Researcher: The target is peptidase M52 from Phytohabitans: MSAVVIGVGNAYRRDDGVGPAVVARLGSHQLPGVRLVDCDGETGRLLELWRDADVVVIVDAVRVRHPQPGRVHRRSLDRPTFRGRPASSHGADLGDAVELARVLGRLPRLLLLYAVEVADTSFGIGLSPAVDAAADQLTTEVVATLRARVSA

The starting binder is: NKIIRLIREVLDDIIFYMRIARKRRKEKGDEGAKEDEKQGKEFLKRLLRIARKYARKKGKGDKKTRKKLEKELIRLLKEIARFVREKAKAAKKQ

Modelled complex:
């Protein structure tokens, strides 16, 4: 059983780097059978990364009108009833990828989205304190999820 | 299923096309490569429209509708192949 964690976003845009930050932090854990990849969230690239994975975890930022920075939205995109565009910074591309994967029978068995609410996406390196804490908490959660799903 | 195979072929060609463009952008600057990435996204939008038509019918459309989708996919496949050949020629001159 194989897995991939995809950190979506730009590490040079403050909180938009939360996906890549979680991926970087996962690199210090022992996760055999798990690929760790950053990407820009483009539909074709997502489908390429999913092709051979049984479990897929996506970490992305989400901007909302009145954000609570660090708040995490958790979505299962593999469900047959999932429709439309998931709430995340790259939700349109992700929704398109799910739609094509479903038509092609290439949807992974488990496709999880963790979308972190952000506020500061100005140019610069580093996460705001609330988003940084969320990245740590998500790293722990993702490790636990992967160990339960990949080792089984 | 011929339509599913064609959708798969077109998607694989789009992915290949965009991978080449992304690599050129990162290695050589991005003026022409950005336009190629945009073209790849446009191919993908066209493929999505065809896939939606197919999914809406769950593969049960009448013979005329299925033949039309096949023709659209074959046309798209030929267009992508032409663009790939054009980019190979341009890269060879550099």

How does it sit?

Modeller: All structures and outcomes here are computed predictions, not measurements. Two binder helices meet the target. On the first, I4, I7, L11 and I15 lie against target V103, L104, L47 and G44, while D12, R19 and R22 form salt bridges with target R106, E48 and E42. The second covers target T43 and the stretch from D96 to V103.

Researcher: The first round is M18F/R52S. Binder M18 rests against target E42, and R52 bridges to target D96 and E99. What happens?

Modeller: The pair is predicted to destabilize the complex greatly. F18 still meets E42, but S52 offers only a hydrogen bond to E99. Losing both salt bridges probably matters, though neither substitution is tested alone.

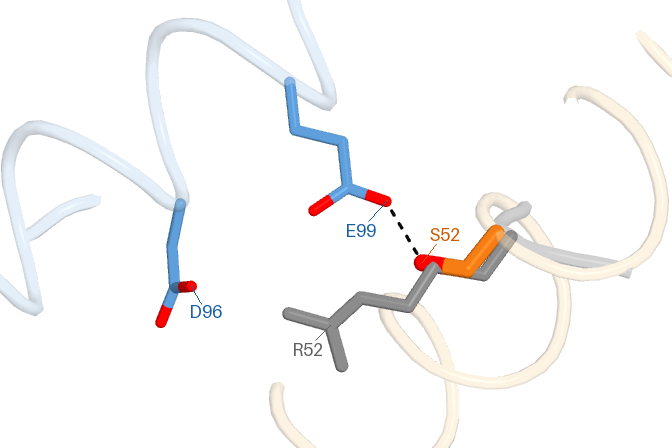
R52S near target D96 and E99, with the old side chain gray, the new one orange and target residues blue. Only one of the repeated predictions is pictured each time, with dashes for its possible hydrogen bonds; the text counts only contacts that most of the models share.

Researcher: Back on the starting design, what about R8D/L44H? Binder R8 lies against the similarly charged target R106, and L44 against target T43.

Modeller: It is far less likely to bind, by the model. No reliable placement emerges, so contacts cannot explain it. Histidine may be too polar for position 44.

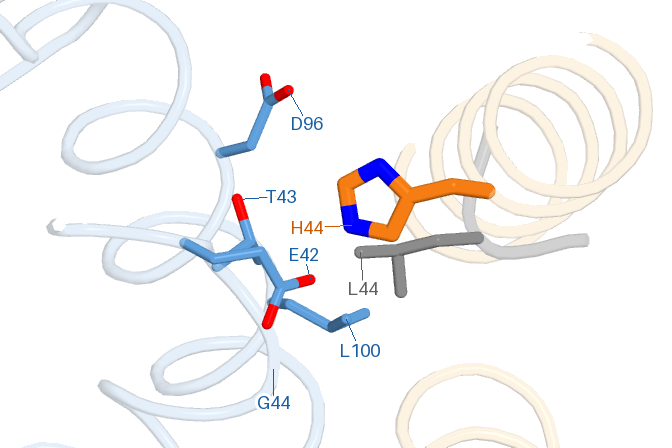
L44H with target E42, T43, G44, D96 and L100.

Researcher: And L44I/A55V? Binder L44 touches target T43, while A55, on the same helix, grazes target V103.

Modeller: This is predicted to stabilize the complex and becomes the baseline. I44 keeps T43, V55 still only brushes V103, and binder A51 loses its contact with V103. Branched side chains may fit more snugly, but the contacts show no clear cause.

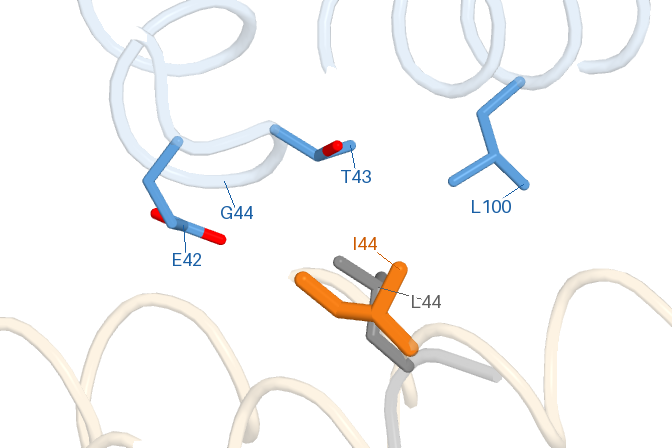
L44I with target E42, T43, G44 and L100.

Researcher: Next is R8I/I15L. Binder R8 is near target R106, and I15 lies over target G44 and E48.

Modeller: By the model, binding becomes less likely, so the baseline stays. I8 reaches target L104, while L15 keeps G44 but loses E48. Glycine leaves a surface that isoleucine's shape may cover better.

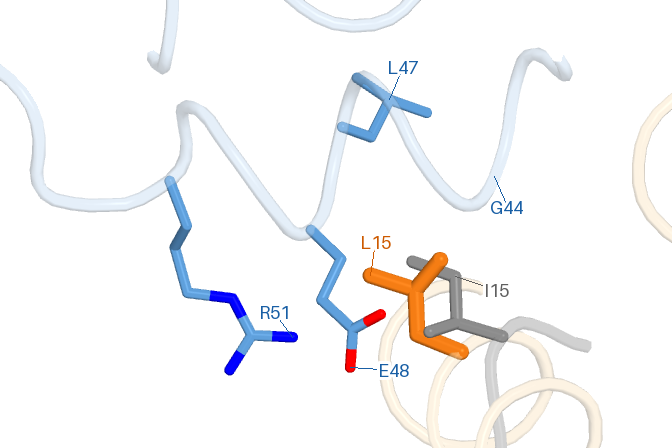
I15L with target G44, L47, E48 and R51.

Researcher: What about M18Q/K41R? Binder M18 and K41, on different helices, both touch the target's loop residue E42.

Modeller: The variant is more likely to bind, by the model, and both substitutions carry forward. Q18 hydrogen-bonds to E42, R41 lies against it, and binder R22 switches its salt bridge from E42 to target E48. An amide plausibly suits the carboxylate better than methionine does, although R41 may share the credit.

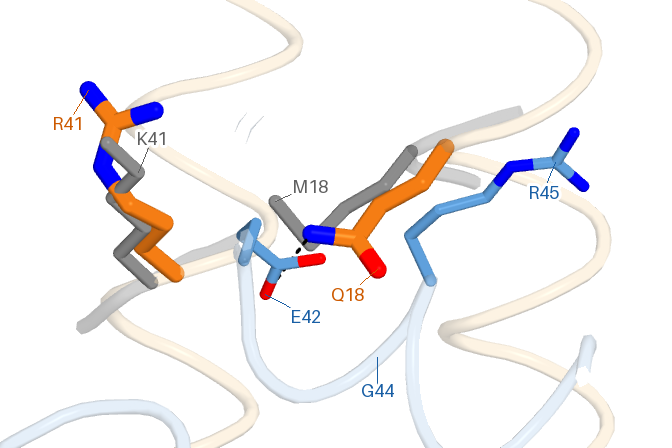
M18Q/K41R with target E42, G44 and R45.

Researcher: Then I15L/L48I. Binder I15 covers target G44 and E48, and L48 spans target D96, E99 and L100.

Modeller: These are predicted to destabilize the complex and are dropped. L15 loses E48, and I48 loses E99. Swapping isomers preserves hydrophobicity but moves the branch point, which may loosen the fit.

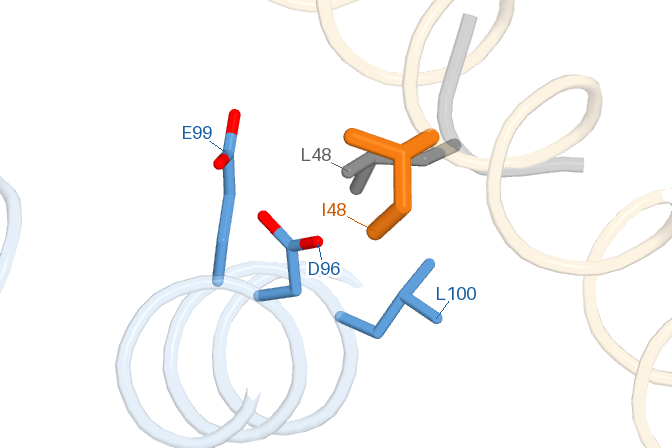
L48I with target D96, E99 and L100.

Researcher: How does Q18R/R52Y fare? Binder Q18 hydrogen-bonds to target E42, and R52 pairs with target D96 and E99.

Modeller: The model makes it much less likely to bind. R18 gains a salt bridge to E42, and Y52 hydrogen-bonds to D96, but position 52 loses both charge pairs. Binder contacts with target G44, T43 and L100 also shift or vanish. As with serine, a neutral residue seems a poor replacement between two acids.

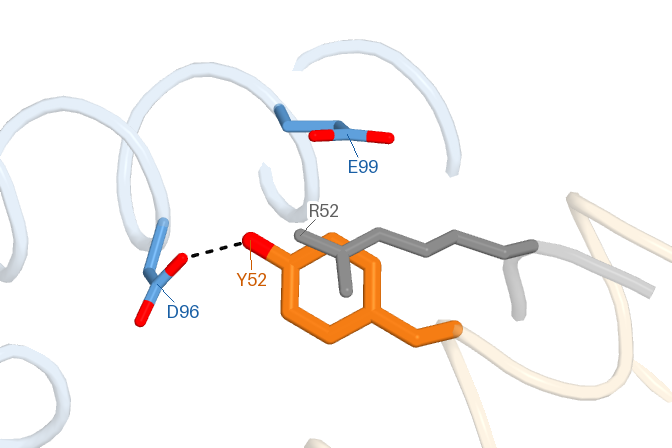
R52Y with target D96 and E99.

Researcher: Consider R8K/L48E. Binder R8 touches target R106, and L48 lies across target D96, E99 and L100.

Modeller: A large destabilization is predicted. K8 sits much as arginine does, but E48 on the binder puts a negative charge beside target D96 and gives up L100. Binder R52 also loses E99. Repulsion and lost hydrophobic contact are the likely causes.

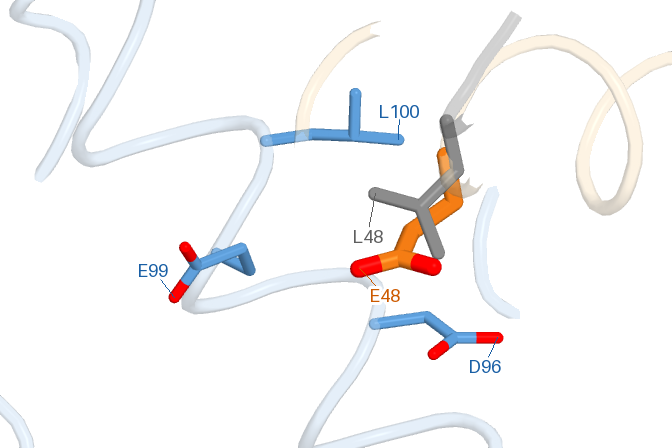
L48E with target D96, E99 and L100.

Researcher: And I7W/I44N? Binder I7 meets target L104, and I44 meets target T43.

Modeller: Binding is far less likely, by the model. W7 spreads over target L100, V103 and L104, yet N44 leaves T43 and only skims G44. Binder Q18 loses its hydrogen bond too. The bulky ring may displace neighbours, or position 44 may need a nonpolar residue, as the histidine variant also suggests.

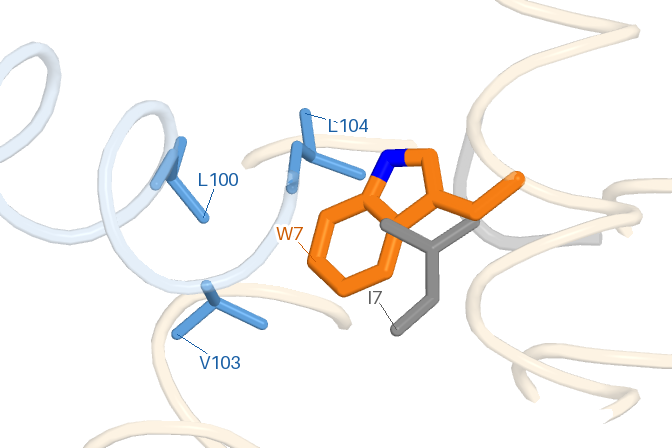
I7W with target L100, V103 and L104.

Researcher: What of R8M/A51T? Binder R8 adjoins target R106, while A51 lightly touches target L100 and V103.

Modeller: Predicted stability is essentially unchanged, and the baseline stands. M8 contacts L104 and R106 without the charge conflict, and T51 sits more firmly on L100 and V103, while binder L48 loses E99. The effects may be small or may cancel.

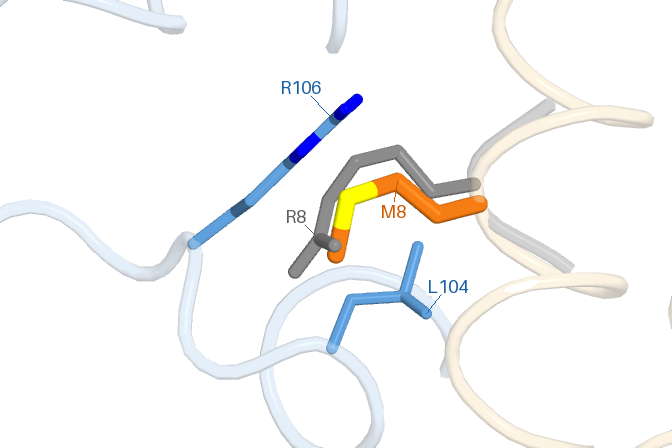
R8M with target L104 and R106.

Researcher: Next, I15T/L47P. Binder I15 lies over target G44 and E48, and binder L47 against target L100.

Modeller: This is predicted to destabilize the complex severely, and the binder's position becomes uncertain. Proline lacks the backbone hydrogen a helix needs and probably disrupts the second helix, while threonine offers less nonpolar surface.

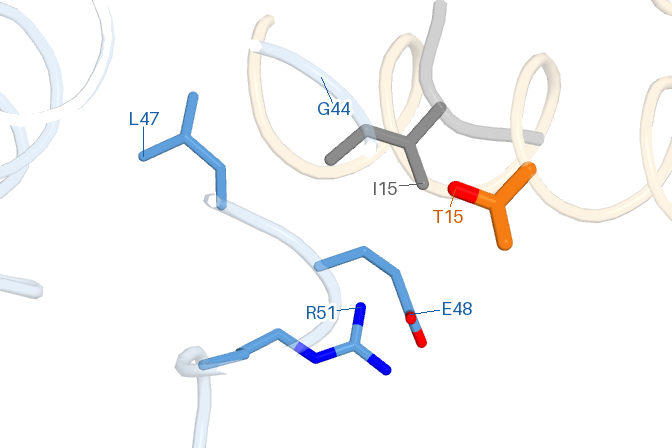
I15T with target G44, L47, E48 and R51.

Researcher: And L11W/L48W? Binder L11 contacts target L47, and L48 contacts target D96, E99 and L100.

Modeller: By the model, that variant is much less likely to bind. It has no dependable docked arrangement to inspect, but two tryptophans may overfill spaces that fit leucine.

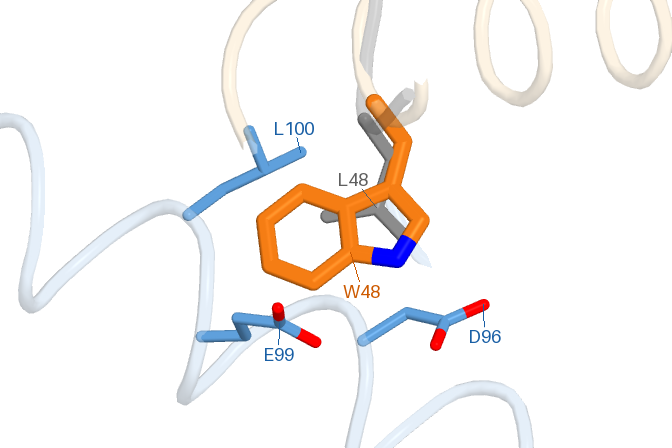
L48W, with the variant laid onto the earlier design's pose, beside target D96, E99 and L100.

Researcher: What does I15L/Q18M do? Binder I15 covers target G44 and E48, and Q18 hydrogen-bonds to target E42.

Modeller: It is predicted to destabilize the complex, so the baseline holds. L15 keeps both contacts this time, while M18 hardly reaches E42. The lost hydrogen bond is a plausible cause, though every variant with L15 also falls behind.

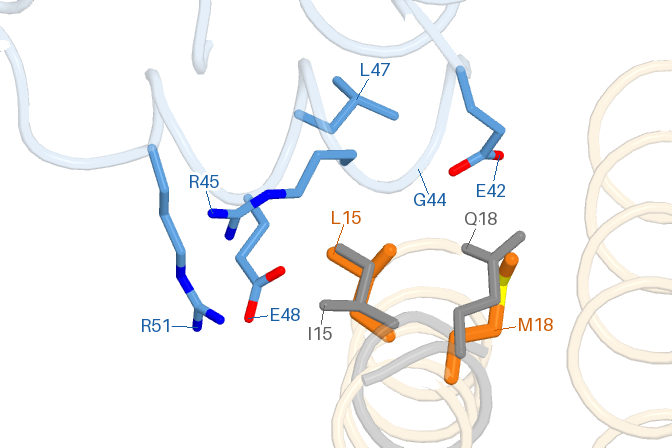
I15L/Q18M with target E42, G44, R45, L47, E48 and R51.

Researcher: How about D12E/Q18F? Binder D12 now bridges to target R51 and R106, and Q18 bonds to target E42.

Modeller: The model rates it less likely to bind. E12 keeps only R51, F18 touches E42 without a hydrogen bond, and binder R52 loses its bridge to D96. The shorter aspartate may sit better between the two arginines, though the phenylalanine could be responsible.

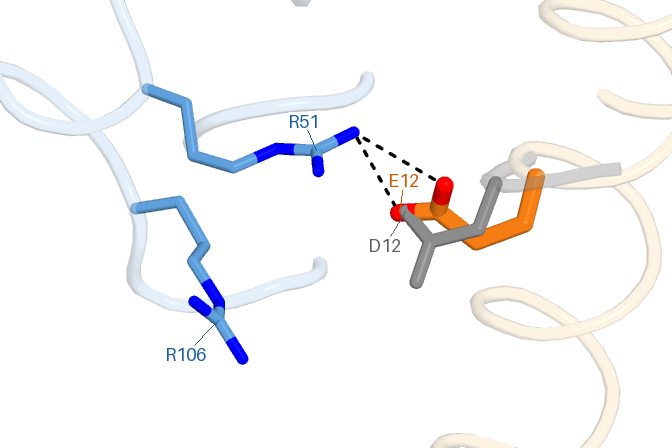
D12E with target R51 and R106.

Researcher: And R46Q/E79K? Binder R46 is on the second helix and E79 on the third, and neither touches the target consistently.

Modeller: Together they are predicted to stabilize the complex, giving a new baseline. Neither new residue makes a lasting target contact. Binder I4 gains target L104, and binder L47 loses L100. The effect may be indirect, since these contacts do not explain it.

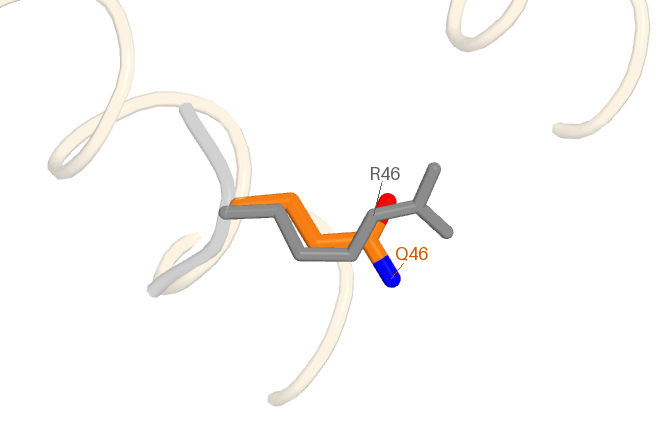
R46Q, with no target residue close enough to be drawn.

Researcher: Which design comes out best overall?

Modeller: The one carrying M18Q/K41R/L44I/R46Q/A55V/E79K. It has a confidently modelled interface and is far more likely to bind than the start, by the model.

Its sequence is: NKIIRLIREVLDDIIFYQRIARKRRKEKGDEGAKEDEKQGREFIKQLLRIARKYVRKKGKGDKKTRKKLEKELIRLLKKIARFVREKAKAAKKQ

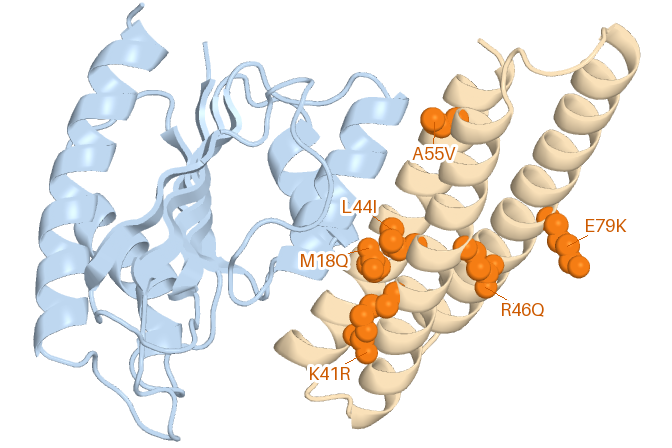
The whole final complex, with the target pale blue, the binder pale orange and side chains that differ from the start as orange spheres.

Researcher: So what does this target want from a binder?

Modeller: The predictions favor aliphatic side chains bordered by matched polar partners. Binder I4, I7, A51 and V55 cover target V103 and L104, L11 meets L47, I15 covers G44, I44 meets T43, and L48 lies on L100. Around them, binder R52 pairs with target D96 and E99, D12 with R51 and R106, and R19 and R22 with E48, while Q18 and R41 attend E42. Position 8 appears to tolerate methionine.

They disfavor variants with tryptophan at 7, 11 or 48, polar residues at 44, an acid at 48, a neutral residue at 52 or proline at 47, and even subtle swaps such as I15L. Because substitutions come in pairs, each single-position preference remains an inference.